User: A tyrosine sits on a strand of the hydrogenase maturation factor HypA, from Desulfovibrionaceae, and a 69-residue minibinder lies against it. How do changes to the binder affect this site?

Target: MHEATIVLGALTIVEEEMKKLGLNTVSRITLCRGELACVEEQTLQGCFEIASQTGFAQGAELAIERIPISFKCTRCDTIETTKILPSSCRHCGSEHLNLATGRELYVKNFEAE

Starting binder: RKLRIWLRVFFYLDGGNGEIKPLAVGAAVVYDPEEDEELEKLSNEEFVEYMAKKNPEFKERYEEFKKLQ

Structure prediction before any mutation:
Amino acid sequence: MHEATIVLGALTIVEEEMKKLGLNTVSRITLCRGELACVEEQTLQGCFEIASQTGFAQGAELAIERIPISFKCTRCDTIETTKILPSSCRHCGSEHLNLATGRELYVKNFEAE
Amino acid sequence: RKLRIWLRVFFYLDGGNGEIKPLAVGAAVVYDPEEDEELEKLSNEEFVEYMAKKNPEFKERYEEFKKLQ
């Protein structure tokens, strides 16, 4: 299950970074999730609750920030955020659109002591 | 004394076997609230350039990550 792998991978790297810094516990991890990422937010939270029952992350919070879908027109370089797939650029009418954001999945920070 | 540590751990699918793999780009410890606001505003490319000033390897890691997308 991708969500479990992501949660465990995040915790492994956070623990490694904490050790380098001489920190002992994490209280919060912030994950940025694109709306098109093939993972379920509720499942990520459930996996995190299980994985943070004990150890350096006991009682920690997983904060998930959403990254909206956006497209870049390759003709005029306009970037537009969207909830549905556009057929053409609203600025110049070009049909040449590339996905700019919406598929990302990454940890951007954590809080530790 | 809680600290906020900024980094980028990207997750991607390895096309060879379908595994999700992490790629860590770097970490910074921030003590100044104004620096937190500046780091919060950075795009992924800008953050990688920020970290590359300290260790150029992070830019190489990010370029490899982009090829896997």

Advisor: Every structure and outcome here is computed, and none rests on a binding measurement. That tyrosine is the target's Y106. The binder's first two strands run along the target's L105 to A112, joined to it by backbone hydrogen bonds, while its third strand faces the helix bearing the target's I6 and I13. Each candidate is compared with the parent, the best design so far.

User: Say what N44→K does to the interaction with the target.

Advisor: It is predicted to loosen it. N44, on the binder's second helix, rests against the target's Y106. Lysine gives that up and only grazes the target's A100 and E104, so the shorter, neutral side chain seems to suit the ring better.

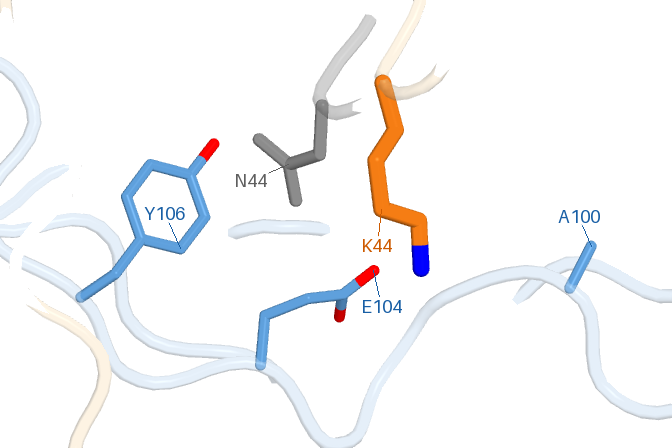
N44→K near the target's A100, E104 and Y106, with the old side chain gray, the new one orange and target residues blue. Only one of the repeated predictions is pictured each time, with dashes for its possible hydrogen bonds; the text follows the consensus of the predictions, so the two can differ.

User: I'm worried F11→L might wreck binding. Should I be?

Advisor: Yes, binding is predicted to worsen. F11, on the binder's second strand, nestles among the target's I6, G9, A10 and L105. Leucine keeps the backbone bond to L105 but no longer reaches G9, and probably fills this nonpolar hollow less fully.

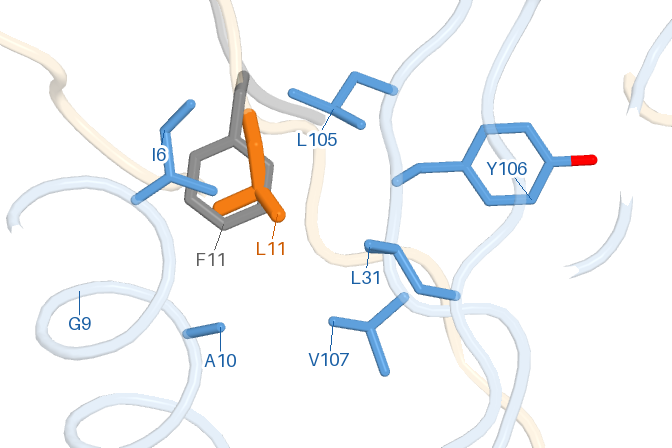
F11→L among the target's I6, G9, A10 and L105.

User: F10→M: good idea or bad idea for binding?

Advisor: Bad idea; predicted binding drops. Both side chains meet the target's Y106 from the second strand, but flexible methionine may be a poorer partner than a flat ring. The binder's F11 also loses the target's G9, and its I5 loses the target's L23.

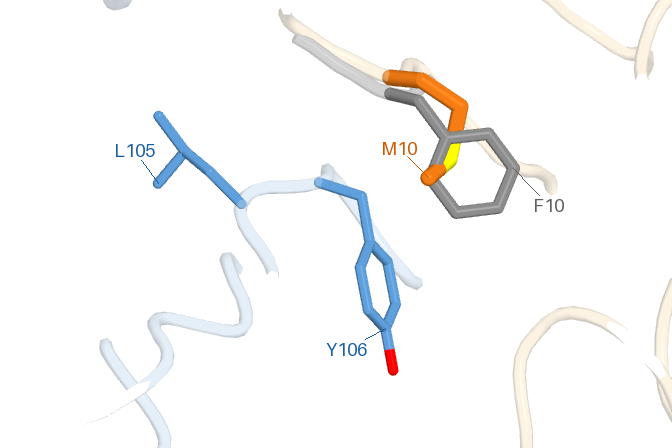
F10→M beside the target's L105 and Y106.

User: Report the expected outcome of W6→T relative to the parent.

Advisor: Binding is likely impaired. W6, on the first strand, lies across the target's K108 and N109, which little threonine hardly reaches. The binder's E40 gains a hydrogen bond to N109, apparently too little to replace the broad ring.

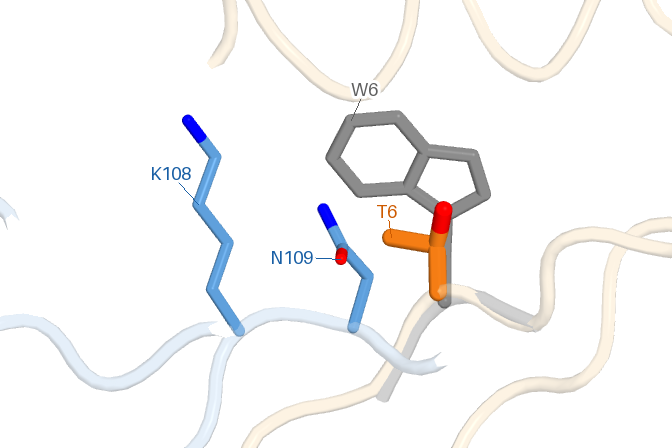
W6→T with the target's K108 and N109.

User: Does K2→Y make the association less stable?

Advisor: No, predicted stability is about the same. In the binder's opening loop, K2 touches the target's E113. Tyrosine hydrogen-bonds to it and spreads over the target's S27, E111 and A112, while the binder's I5 loses the target's L23. Extra contact at this edge brings no clear gain, so the parent keeps lysine.

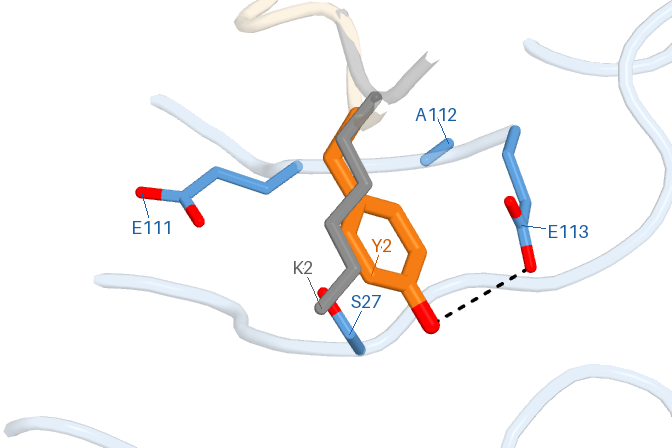
K2→Y near the target's S27, E111, A112 and E113.

User: What does F11→D do to the interaction?

Advisor: It loosens it greatly in the prediction. Aspartate only brushes the target's L105, losing the backbone bond there and the contacts with the target's helix. Nearby, the binder's V9 loses its backbone bond to the target's V107, and its F10 leaves the target's Y106. A charge is costly to bury, which may explain why the strand pairing frays.

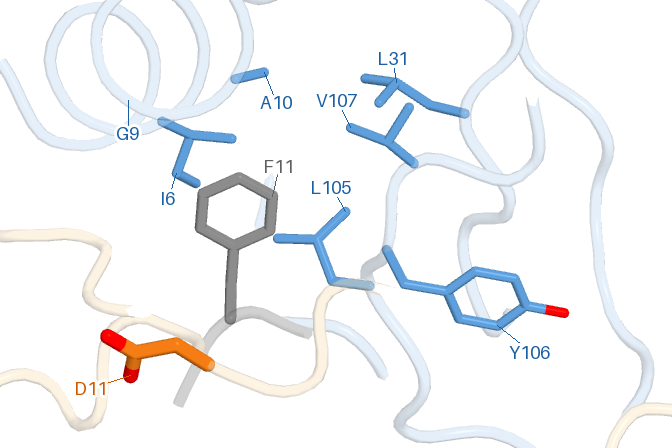
F11→D amid the target's I6, A10, L105 and V107.

User: Should I worry that R8→Y might wreck binding?

Advisor: Yes, binding is predicted to worsen sharply. Tyrosine meets the target's Y106 from the second strand, just as arginine does. However, the binder's E40 loses its salt bridge to the target's K108, and its L7 loses the target's N109. The stiff ring may disturb its neighbors.

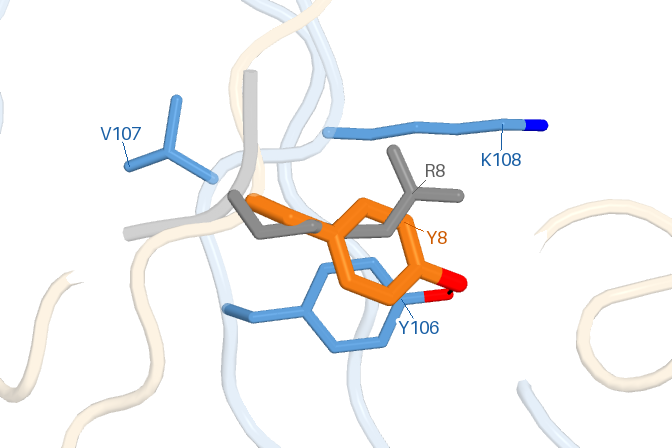
R8→Y beside the target's Y106, V107 and K108.

User: Is L13→R a good idea or a bad one?

Advisor: Good idea; predicted affinity rises, and this candidate becomes the parent. The binder's L13, on the second strand, scarcely reaches the target's H2, whereas long, polar arginine hydrogen-bonds to it. That bond plausibly drives the gain. The binder's P22 also picks up the target's G9, while its F11 loses both G9 and the backbone bond to the target's L105.

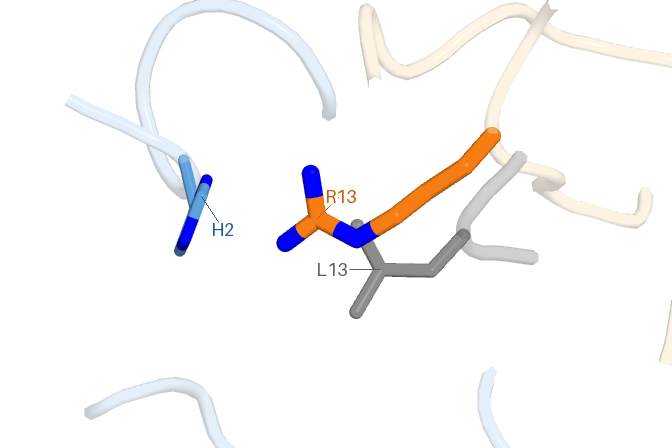
L13→R with the target's H2.

User: Give the expected outcome of W6→T on this new parent.

Advisor: Binding is likely much impaired. Threonine again all but abandons the target's K108 and N109, although the binder's F11 gains the target's V107. Losses on both parents suggest that the coverage tryptophan provides matters.

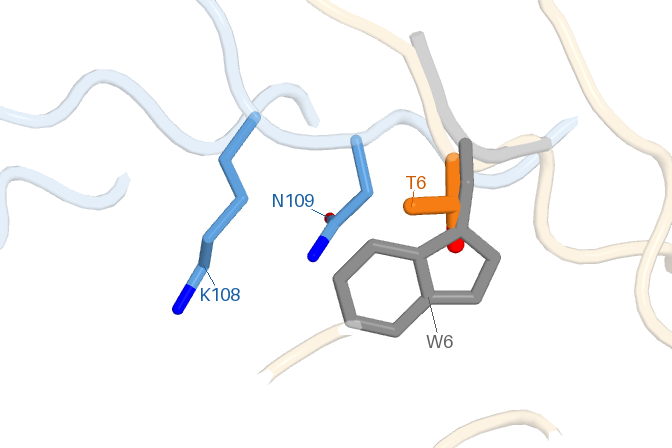
W6→T on the R13 parent, beside the target's K108 and N109.

User: Does F10→W destabilize the association?

Advisor: Yes, it is predicted to become far less stable. Tryptophan still meets the target's Y106, the binder's F11 regains G9 and its bond to L105 on the target, and the binder's I20 regains the target's I6. These contacts don't explain the drop, but with methionine also faring worse, phenylalanine's size and shape seem preferred.

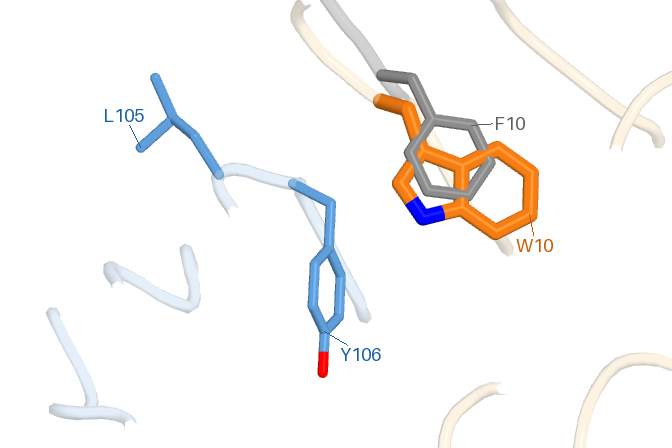
F10→W next to the target's L105 and Y106.

User: Tell me what L7→I does to the interaction.

Advisor: It is predicted to tighten it, so I7 joins R13 in the parent. This residue links the binder's first two strands. Isoleucine keeps the backbone bond to the target's K108 and the contact with F110, while trading the target's N109 for nonpolar V107. Its branch near the backbone favors an extended chain, which may suit the pairing.

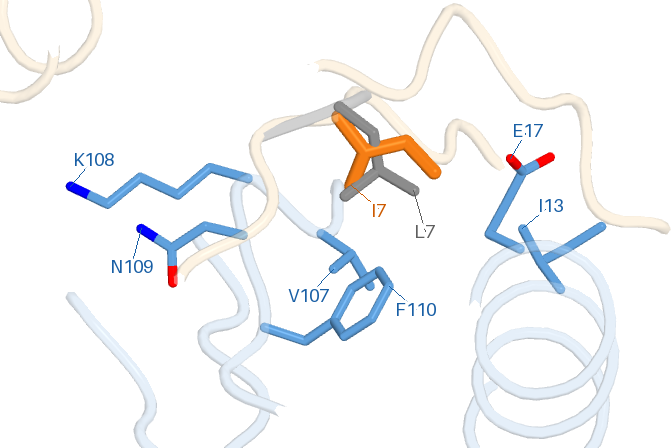
L7→I among the target's V107, K108, N109 and F110.

User: I'm worried about V9→A. Should I be?

Advisor: Yes, modelled binding worsens. From the second strand, valine touches both I13 on the target's helix and V107 on its strand. Alanine holds V107 but cannot reach I13. New hydrogen bonds, from the binder's F11 and N44 to the target's L105 and Y106 respectively, apparently don't make up for the gap.

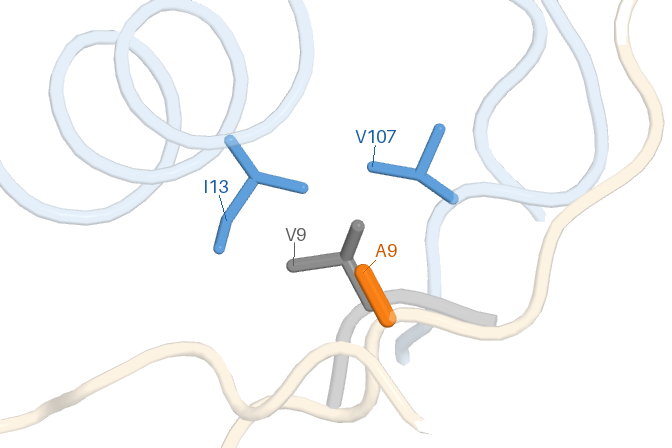
V9→A with the target's I13 and V107.

User: And I20→P, good idea or bad?

Advisor: Bad idea; computed binding drops. I20, on the third strand, touches the target's H2. Proline adds the target's T5 and I6, and the binder's E19 gains hydrogen bonds to H2 and T5, so the contacts don't account for the loss. Proline lacks a backbone NH and may strain the strand.

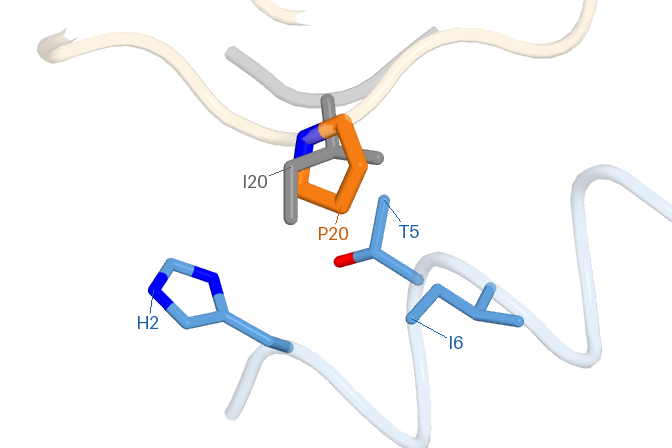
I20→P near the target's H2, T5 and I6.

User: Report the expected outcome of E40→T.

Advisor: Binding is likely far weaker than the parent's. E40, on the binder's first helix, forms a salt bridge with the target's K108, despite lying near the target's negative E65. Threonine removes that repulsion, and both it and the binder's R8 hydrogen-bond to K108. The lost charge pair seems to outweigh all of this.

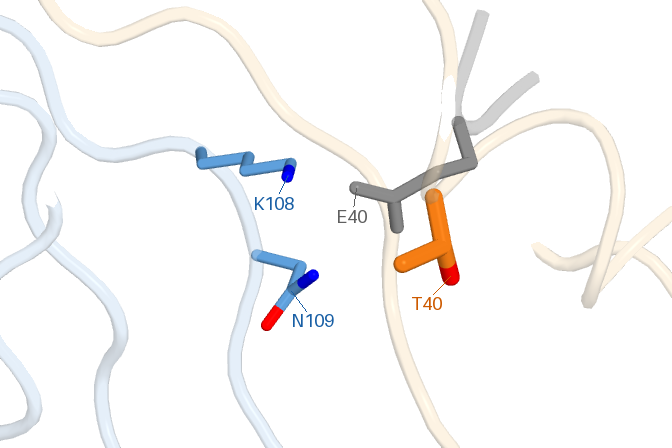
E40→T with the target's K108 and N109.

User: Does A27→F make the association less stable?

Advisor: Yes, much less stable in the prediction. A27, in a binder loop, tucks against the target's E17. Phenylalanine finds no lasting contact with the target, though the binder's R8 gains a bond to the backbone of the target's K108. There may simply be no room for a ring beside that helix.

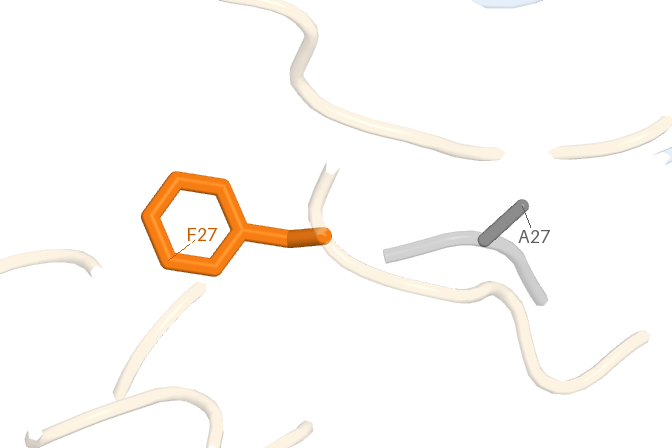
A27→F, with the old binder laid onto the new pose and no target residue close enough to draw.

User: Say what I20→M does to the interaction.

Advisor: It is expected to loosen it. Methionine exchanges the target's H2 for I6. Since proline keeps H2 and also fares worse, that contact cannot be the whole story; isoleucine's preference for strands may matter.

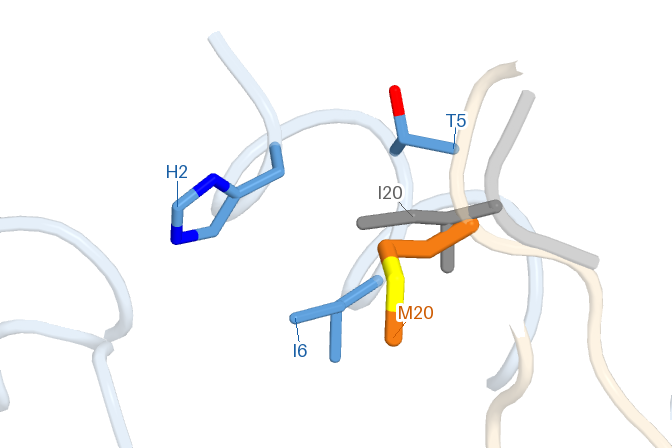
I20→M near the target's H2, T5 and I6.

User: Might P22→A wreck binding?

Advisor: It is predicted to weaken it. Proline, on the third strand, sits against the target's G9 and I13, while alanine only skims I13. The binder's F11 recovers G9 and its bond to the target's L105, and its R13 settles against the target's H2. Still, proline's compact ring seems the better fit to the helix.

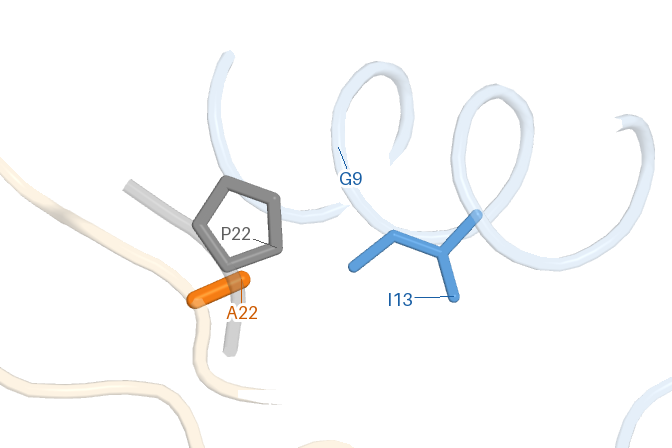
P22→A opposite the target's G9 and I13.

User: I7→W: good or bad for binding?

Advisor: Bad; predicted binding drops steeply. Tryptophan retains isoleucine's contacts and reaches the target's I13, V14 and E17 too. But the binder's P22 loses the target's G9, and its A24 loses the target's I13, suggesting that the bulky ring wedges the third strand away from the helix.

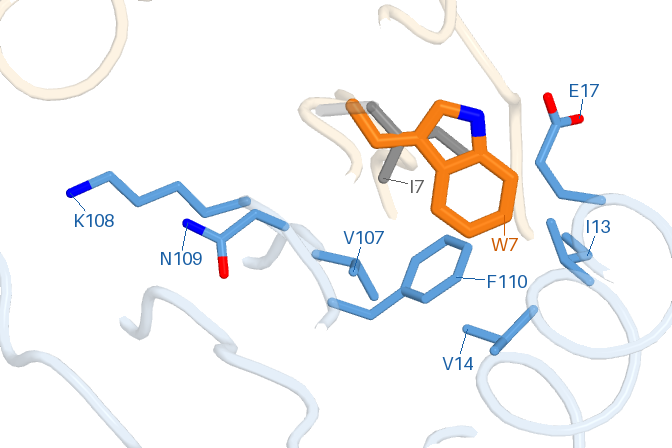
I7→W among the target's I13, V14, E17, V107 and F110.

User: What is the expected outcome of L3→K relative to the parent?

Advisor: Binding is likely impaired. Lysine keeps the first strand's backbone bond to the target's A112 but loses leucine's contact with the target's L23. The binder's I5 picks up L23, yet a charged side chain seems a poor match for this greasy spot.

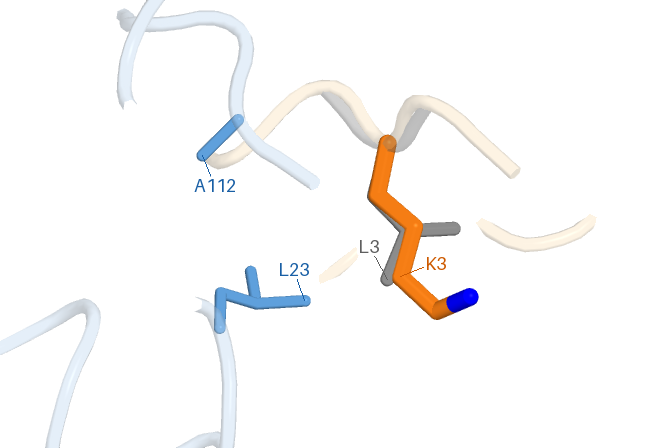
L3→K beside the target's L23 and A112.

User: Which design comes out best, and what does this target want?

Advisor: The best carries L7→I/L13→R and is predicted, with a confident interface, to bind far better than the start.

Final binder: RKLRIWIRVFFYRDGGNGEIKPLAVGAAVVYDPEEDEELEKLSNEEFVEYMAKKNPEFKERYEEFKKLQ

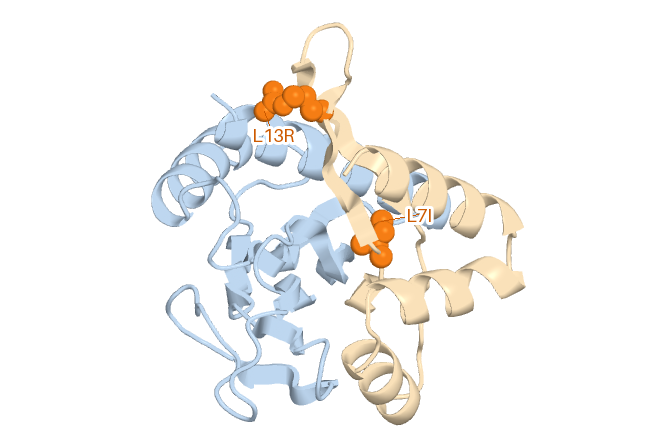
The final complex, with the target pale blue, the binder pale orange and the side chains changed by L7→I/L13→R as orange spheres.

The predictions favor a binder that pairs its backbone with the target's V107 to A112, through binder positions 3, 5, 7 and 9, and fills the adjoining nonpolar surface with closely fitted side chains. That means leucine at 3, isoleucine at 7, valine at 9 and phenylalanine at 11, with isoleucine at 20, proline at 22 and small alanine at 27 along the target's helix.

Around the target's Y106, they favor keeping the binder's R8, F10 and N44. The target's K108 is best served by the binder's broad W6 and acidic E40, and the target's H2 by a long hydrogen-bonding residue such as arginine at binder position 13. Binder position 2 accepts lysine or tyrosine.

They disfavor charge at binder positions 3 and 11, smaller side chains at 6, 9, 11 and 22, loss of the acid at 40, and bulkier rings at 7, 10 and 27. Added contacts alone are a poor guide, since several candidates gain them and are still predicted to bind less well.